Side-chain requirements for a nanobody against an HPr family phosphocarrier protein

The site addressed here, on an HPr family phosphocarrier protein from Lentisphaerota, posed a problem of mixed chemistry. Its helices presented mostly nonpolar side chains, while the adjoining loops offered hydroxyl and amide groups. A binder had to cover the former without leaving the latter buried and short of hydrogen-bond partners.

Target sequence: MASKTVTIQNPHGIHVRPAMLIVKATQGYSGTITVCRPGETEINLNSALALMALALRLGDTVTVCVNGPDEKQKCNEISELIASKFDFPDT

Starting nanobody sequence: QVQLVESGGGLVQAGGSLRLSCAASGITLSDVSVGWYRQAPGKERELVAGIVWVDGKTYYADSVKGRFTISRDNAKNTVYLQMNSLKPEDTAVYYCAALDEYYYLRAYWGQGTQVTVSS

In silico complex, binder last:
């Protein structure tokens, strides 16, 4: 199992579009990928709807856990994507 | 040609119940994630409840857990939101959404139905 905690950098948080892009990156992975807020129950990162249920906003932290093939590399990949800036300023 | 039509909104006293319906055409709801969202004046639209297409799991916002129940009738291509123990804070326009999050990466929204909870 690999895990990494990141901070949301997207100005408008993880709304529908970022959530769909993040989950698309999980498609085809044979292992499990879960996410959770600190101190909260983890959820399976298998749907944009599930990710949006966390209501992640700019500055929130989230922990990504990956268990499966190449889990360290996959964990880094998903963590970096979650912490991306998807929105343009003032757009 | 995808169309989602919400119904069942209205005015209700605090503590009351309402059942919202979302009938879909042009898309099969069992193939997509389906959610109820709400938007109160001056606030961003927020997820209230959802059913994930891939595993059928349901999710609820903390503010509605234990009071709201999402369900789906695949034969009628319809999703429901049973809202019990309503509070004035639940007042909002409620939207049904169908999320094609695998193939087209697209969200389809209904026109919304107003729910107003009076004290």
């Amino acid at each position: 199992m690999a895990s990494k905690t990141v901070t949301i950098q997207n100005p408008h948080g993880i709304h529908v579009r970022p959530a769909m892009l993040i989950v698309k990156a999980t498609q085809g992975y044979s292992g499990t990928i879960t996410v959770c807020r600190p101190g909260e129950t983890e959820i399976n990162l298998n749907s944009a709807l599930a990710l949006m249920a966390l209501a992640l906003r700019l500055g929130d932290t989230v922990t990504v856990c990956v268990n499966g093939p190449d889990e360290k590399q996959k964990c880094n990949e998903i963590s970096e994507l979650i912490a991306s800036k998807f929105d343009f300023p003032d757009t | 040609q995808v169309q989602l039509v919400e119904s069942g909104g209205g005015l209700v006293q605090a503590g009351g119940s309402l059942r919202l319906s979302c009938a879909a055409s042009g898309i099969t709801l069992s193939d997509v994630s389906v959610g109820w969202y709400r938007q109160a004046p001056g606030k961003e639209r927020e997820l209230v409840a959802g059913i994930v297409w891939v595993d059928g799991k349901t999710y609820y916002a903390d503010s509605v857990k234990g009071r709201f129940t999402i369900s789906r009738d695949n034969a009628k291509n319809t999703v429901y939101l049973q809202m019990n123990s309503l509070k004035p804070e639940d007042t909002a326009v409620y939207y049904c959404a169908a999320l094609d999050e695998y193939y087209y990466l697209r969200a389809y929204w209904g026109q919304g139905t107003q729910v107003t909870v009076s004290s």

All structures and binding outcomes were computational estimates, and none was measured. Residues were numbered sequentially along each chain, without an antibody numbering scheme.

In the starting model, the binder's Ser33, Leu47, Val52 and Tyr59 gathered around the target's Leu49. From CDR3, Glu101 hydrogen-bonded to the target's Ser47 and Ala48 backbone, while Leu99 and Leu105 lay against the target's Met20. Each step mutated the parent, meaning the best design up to that point, and was compared with it.

The first step combined p.Val52Ser, p.Lys57Ala, p.Thr58Pro and p.Ala107Ser, and predicted affinity was essentially retained. In CDR2, Val52 had packed against the target's Ser47 and Leu49, which the serine only grazed. Positions 57 and 58 made no persistent contact, and position 107 remained marginal. The lighter packing seemed tolerable in this combination, but the parent was kept.

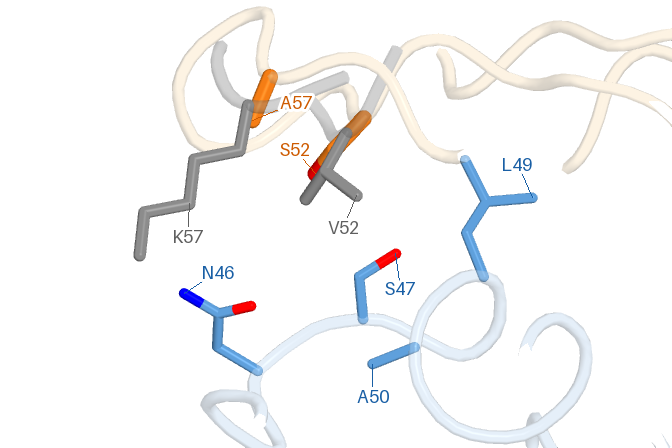
The binder's p.Val52Ser and p.Lys57Ala are shown with target Asn46, Ser47, Leu49 and Ala50, with old side chains gray, new ones orange and target residues blue. Each close-up shows one of several predicted models, with close polar atoms joined by dashes; the text counts only contacts that most of the models share.

The mutation p.Leu105Tyr rendered the binder stickier toward the target in the prediction. Leucine had reached the target's Met20 and Lys24. Tyrosine kept these, extended to Val23 and Gln27, and hydrogen-bonded to Gln27. Its ring probably covered more of the nonpolar helix face while presenting a hydroxyl at the polar edge. The binder's Glu101 also gained a hydrogen bond to the target's Leu49 backbone, though it lost one to Gln27. This variant became the parent.

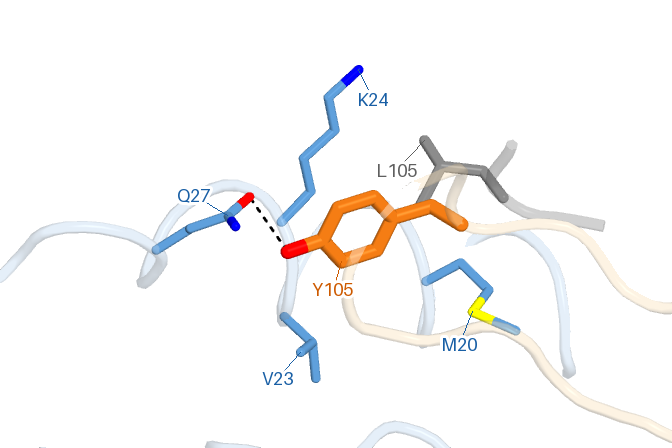
The binder's p.Leu105Tyr is shown with target Met20, Val23, Lys24 and Gln27.

Together, p.Thr28Ile, p.Val52Ser, p.Tyr105Leu and p.Ala107Thr weakened predicted affinity. The restored leucine packed only on the target's Met20. Ser52 traded nonpolar packing for a hydrogen bond to the target's Ser47, Thr107 settled against Val16, and position 28 stayed out of contact. Loss of the tyrosine was a plausible cause, although it was not isolated here.

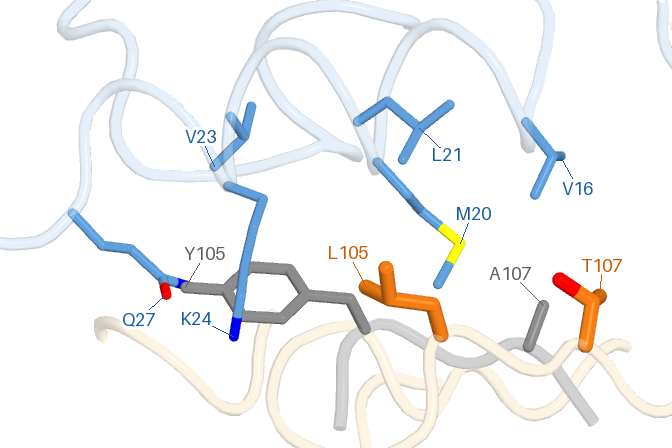
The binder's p.Tyr105Leu and p.Ala107Thr are shown with target Val16, Met20, Leu21, Val23, Lys24 and Gln27.

In the next binder, p.Val34Tyr and p.Glu101Thr sharply reduced predicted binding, leaving no reliable model of the complex. The parent's Glu101 had hydrogen-bonded to the target's Ser47 and the backbone of Ala48 and Leu49, an arrangement suited to a carboxylate at the start of a helix. Threonine was probably too short to substitute, but the bulky replacement for Val34, which had only brushed Leu49, might also have been responsible.

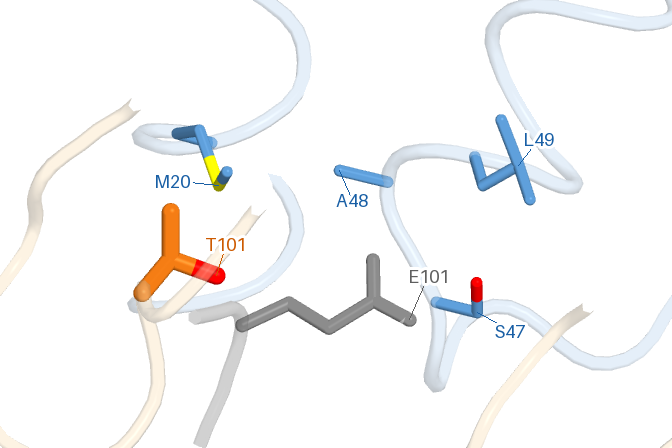
The binder's p.Glu101Thr is overlaid on the parent's pose beside target Met20, Ser47, Ala48 and Leu49.

With p.Tyr105Ile alone, predicted affinity diminished. Isoleucine still packed on the target's Met20 and Lys24 but gave up Val23 and Gln27, including the hydrogen bond. Like leucine, it appeared to supply nonpolar surface without the reach of tyrosine.

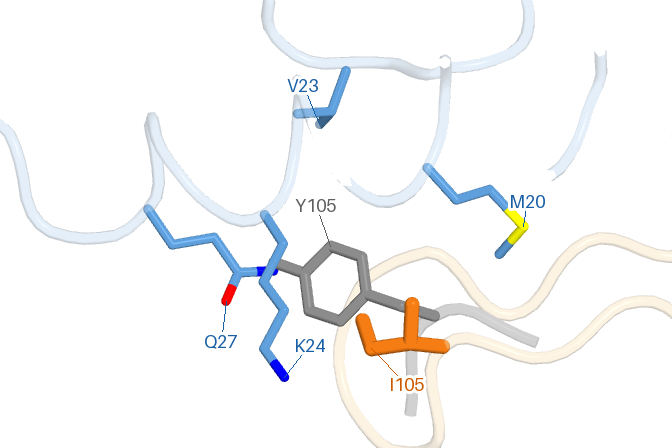
The binder's p.Tyr105Ile is shown with target Met20, Val23, Lys24 and Gln27.

The pair p.Ser33Phe and p.Glu101Gln made the modelled binder far less sticky, and it could not be placed with confidence. Ser33 in CDR1 had lain against the target's Leu49, where a phenyl ring might not fit. Glutamine preserved the length of Glu101 but removed the charge that presumably favored the target's backbone amides. Either change could have explained the loss.

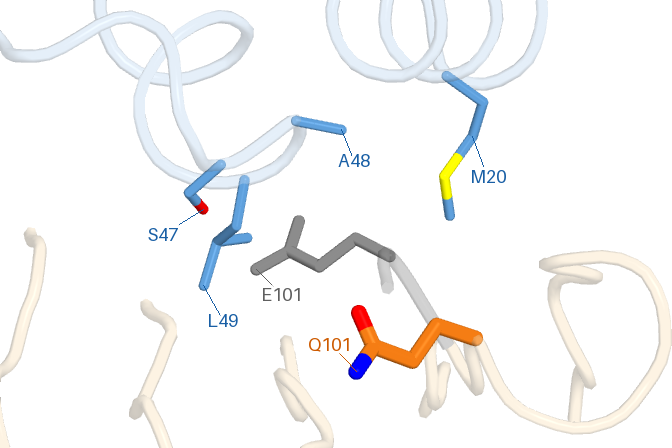
The binder's p.Glu101Gln is overlaid on the parent's pose beside target Met20, Ser47, Ala48 and Leu49.

Introducing p.Ser33Glu, p.Gly35Asp, p.Leu99Tyr and p.Tyr102Phe greatly weakened predicted affinity, with no dependable pose. In the parent, Ser33, Gly35 and Leu99 all bordered the target's Leu49, and Leu99 also packed on Met20, whereas Tyr102 only skimmed Gln27. Placing acids and a larger ring around a nonpolar side chain could have caused both crowding and unfavorable burial of charge.

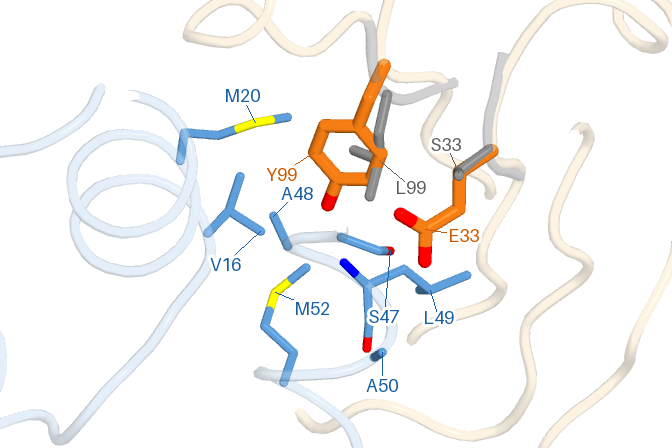
The binder's p.Leu99Tyr and p.Ser33Glu are overlaid on the parent's pose beside target Val16, Met20, Ser47, Ala48, Leu49, Ala50 and Met52.

In another variant, p.Tyr102Leu and p.Tyr105Leu reduced predicted binding. Position 102 touched the target's Gln27 only lightly with either side chain, while Leu105 retreated to Met20 and Lys24. New hydrogen bonds from the binder's Ser33 and Asp55 to the target's Ser47 and Asn46 did not compensate. The pattern again pointed to position 105.

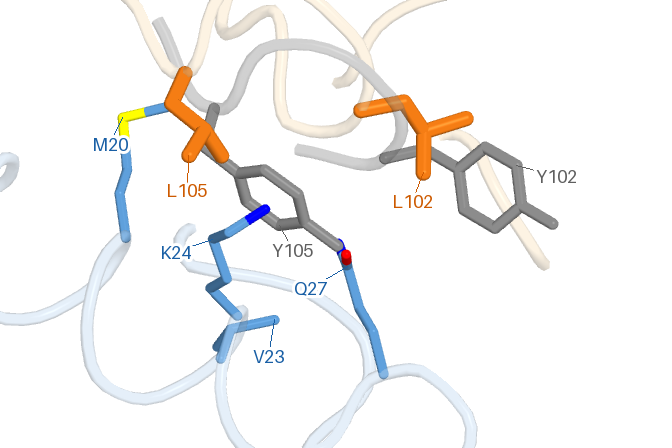
The binder's p.Tyr105Leu and p.Tyr102Leu are shown with target Met20, Val23, Lys24 and Gln27.

Under p.Val34Ile, p.Tyr59Ser, p.Asp100Arg and p.Arg106Lys, predicted affinity fell steeply and no credible pose emerged. Of the residues replaced, only Tyr59 had packed substantially, covering the target's Ala50 and Ala53, which serine was unlikely to do. The others had been peripheral, but the charge reversal at position 100 might have disturbed CDR3, so the cause remained unresolved.

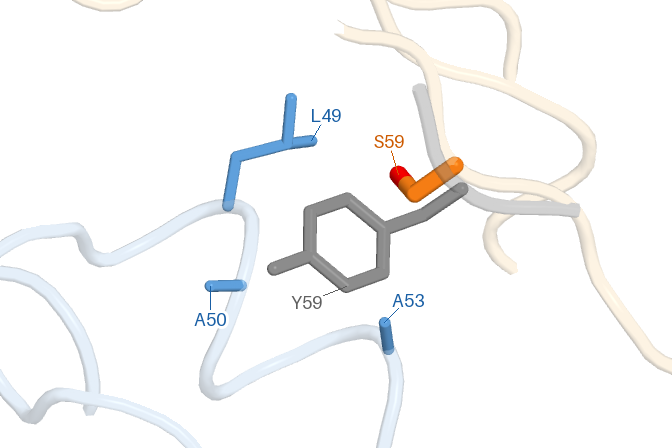
The binder's p.Tyr59Ser is overlaid on the parent's pose beside target Leu49, Ala50 and Ala53.

By itself, p.Ser33Leu left the binder much less sticky in the prediction, without a trustworthy pose. Serine had already packed against the target's Leu49. Although leucine would seem a good chemical match, this result and those for variants carrying phenylalanine or glutamate here suggested that there was room only for a small side chain.

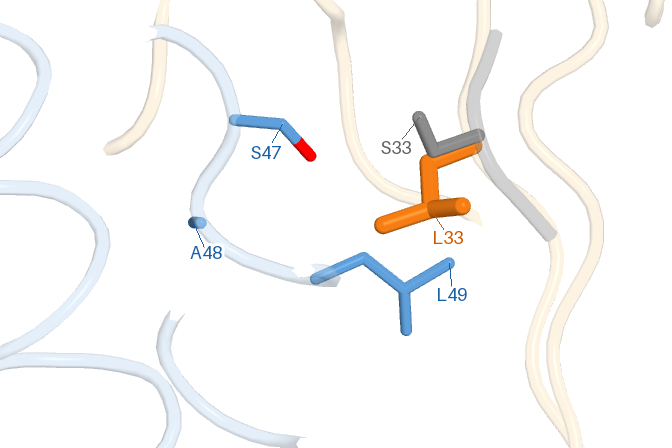
The binder's p.Ser33Leu is overlaid on the parent's pose beside target Ser47, Ala48 and Leu49.

The mutation p.Tyr59Gln weakened predicted affinity. Glutamine maintained contact with the target's Ala50 but not Ala53, and the binder's Glu101 and Tyr105 lost their respective hold on the target's Leu49 backbone and Val23. A broad ring probably covered the flat alanine surface better than a flexible amide, and may have steadied the whole interface.

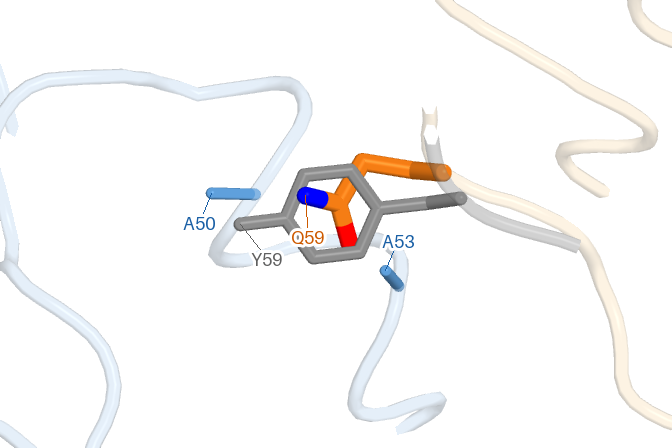
The binder's p.Tyr59Gln is shown with target Ala50 and Ala53.

In the binder carrying p.Val52Tyr and p.Glu101Met, predicted binding was severely reduced and the complex was poorly defined. Val52 had fitted against the target's Ser47, Leu49 and Ala50, where tyrosine might have been too large. Methionine approximated the length of Glu101 but could not reproduce its hydrogen bonding. The effects could not be separated.

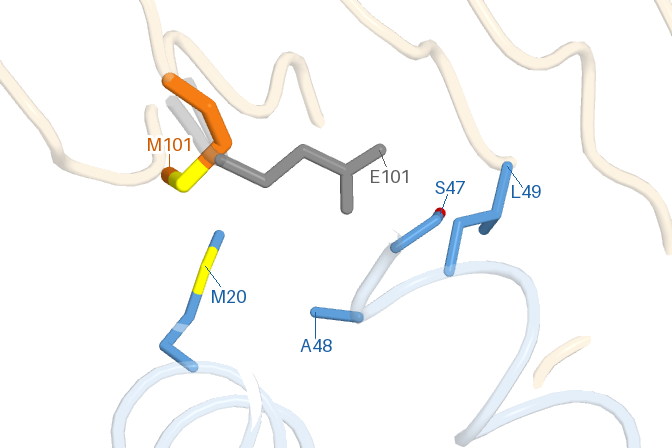
The binder's p.Glu101Met is overlaid on the parent's pose beside target Met20, Ser47, Ala48 and Leu49.

With p.Gly50Leu, predicted affinity was greatly diminished, and no convincing pose was found. Gly50, at the base of CDR2, had made only glancing contact with the target's Leu49. Its lack of a side chain may have provided the space that Leu49 occupied, although an effect on the binder's own fold could not be excluded.

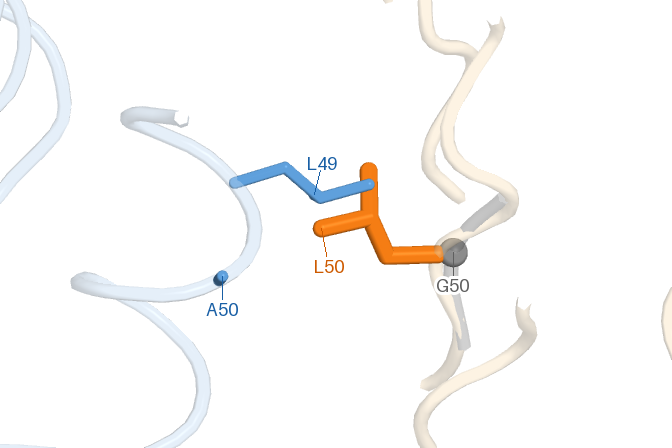
The binder's p.Gly50Leu is overlaid on the parent's pose beside target Leu49 and Ala50.

The set p.Gly50Ala, p.Asp100Glu, p.Glu101Ser and p.Tyr105Ala rendered the modelled binder far less sticky, with its placement uncertain. It removed both the carboxylate that had engaged the target's Ser47 loop and the ring that had spanned Met20 to Gln27. These losses obscured any effect of the methyl added at position 50 or the longer acid at peripheral position 100.

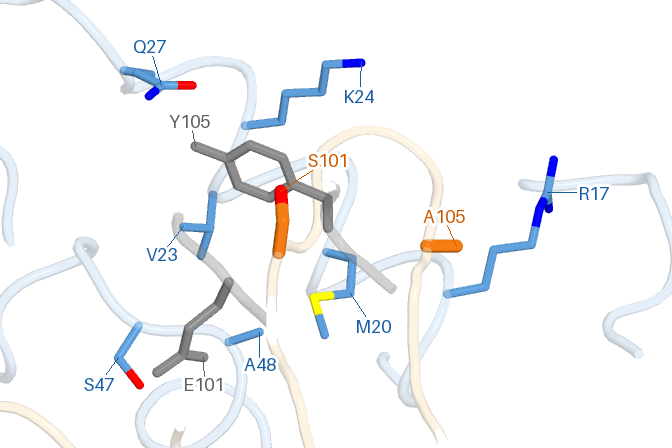
The binder's p.Glu101Ser and p.Tyr105Ala are overlaid on the parent's pose beside target Arg17, Met20, Val23, Lys24, Gln27, Ser47 and Ala48.

Combining p.Gly50Ile with p.Glu101His drastically weakened predicted affinity and yielded no reliable pose. Isoleucine, like leucine, probably crowded the target's Leu49, and histidine offered neither the shape nor the charge with which glutamate had met the target's backbone. Position 50 alone might have accounted for the result.

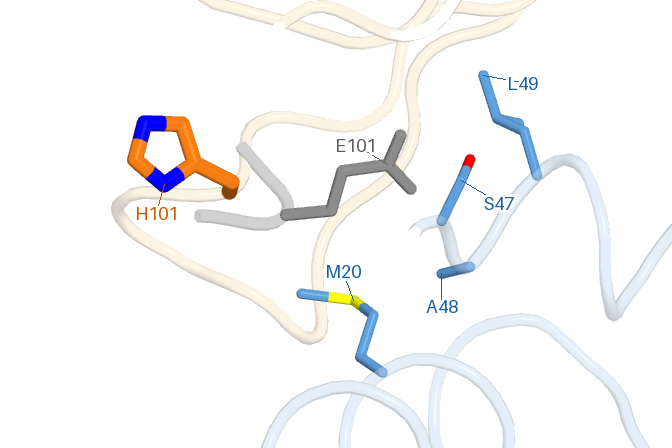
The binder's p.Glu101His is shown with target Met20, Ser47, Ala48 and Leu49.

In the following step, p.Asp31Thr and p.Tyr104Thr boosted predicted binding. Neither position, in CDR1 and CDR3 respectively, made sustained contact with the target before or after mutation, so the contacts did not explain the gain. An indirect effect on loop conformation was possible. Both mutations were carried into the new parent.

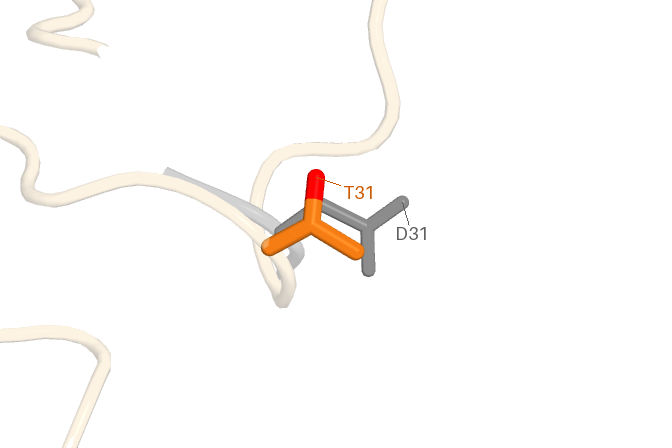
The binder's p.Asp31Thr is shown, with no target residue near enough to be drawn.

With p.Tyr103Thr and p.Arg106Glu, predicted affinity stayed about level. Position 103 remained out of contact, and position 106 grazed the target's Met20 whichever charge it bore. The binder's Tyr105 lost its hydrogen bond to the target's Gln27 at no evident net cost. The parent was unchanged.

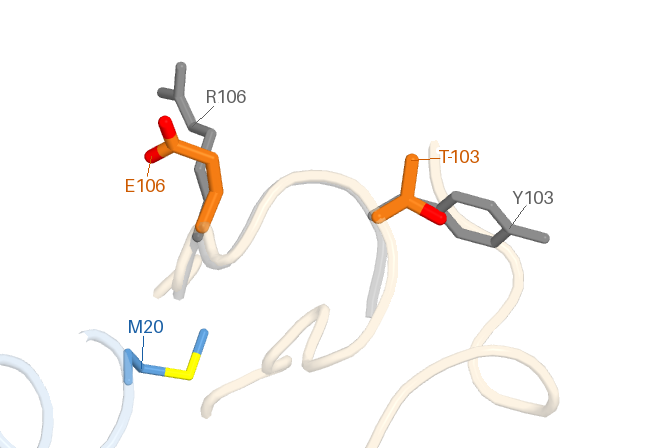
The binder's p.Arg106Glu and p.Tyr103Thr are shown with target Met20.

Together, p.Thr58Ile, p.Asp100Glu, p.Tyr102Leu and p.Arg106Glu made the binder stickier in the prediction, and all were retained. Position 58 stayed clear of the target, and positions 100 and 106 still only brushed its Met20. Leu102 preserved the tyrosine's hydrogen bond to the target's Gln27, which came from the backbone. Elsewhere, Val52 gained packing on the target's Ala50 and Tyr105 lost its hydrogen bond to Gln27. These shifts did not clearly explain the improvement, and no single mutation could be credited.

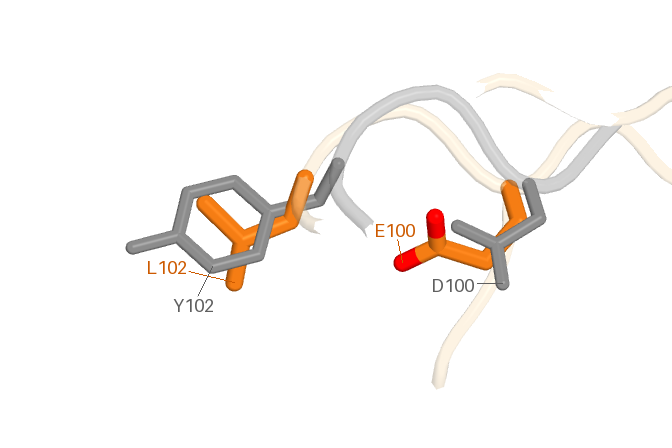
The binder's p.Tyr102Leu and p.Asp100Glu are shown, with no target residue near enough to be drawn.

This design was the best overall, with a confidently modelled interface and far better predicted binding than the start. It carried p.Asp31Thr, p.Thr58Ile, p.Asp100Glu, p.Tyr102Leu, p.Tyr104Thr, p.Leu105Tyr and p.Arg106Glu.

Final nanobody sequence: QVQLVESGGGLVQAGGSLRLSCAASGITLSTVSVGWYRQAPGKERELVAGIVWVDGKIYYADSVKGRFTISRDNAKNTVYLQMNSLKPEDTAVYYCAALEELYTYEAYWGQGTQVTVSS

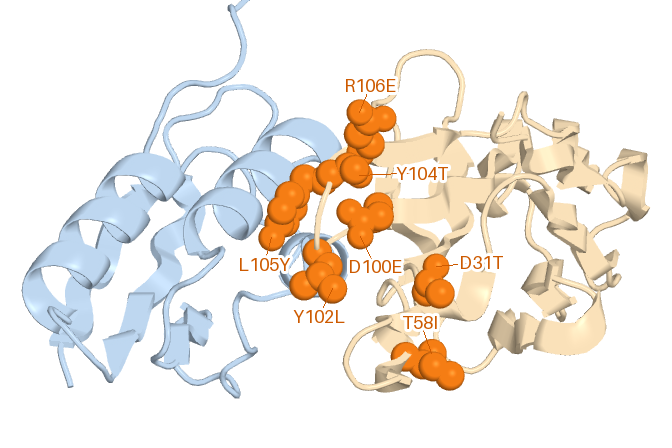
The whole final complex is shown with the target pale blue, the binder pale orange and the side chains that differ from the start as orange spheres.

The predictions favored a binder that enclosed the target's Leu49 closely, with small Ser33 and Gly50 leaving room and Val52 and Leu99 supplying nonpolar packing. They favored tyrosine at position 59, over the target's Ala50 and Ala53, and at position 105, over Val23, Lys24 and Gln27, where coverage seemed to matter more than the hydrogen bond. Glutamate at position 101 appeared well suited to the target's Ser47 and adjacent backbone, although it was never replaced in isolation. The unmutated framework completed the interface, with Tyr37, Leu47 and Trp109 covering the target's Val16, Met52 and Ala53 between them, and Glu44 hydrogen-bonding to His12. Peripheral loop positions offered the most latitude, whereas the predictions argued against added bulk at positions 33 and 50, smaller replacements for Tyr59 or Tyr105 and, less certainly, removal of the carboxylate at position 101.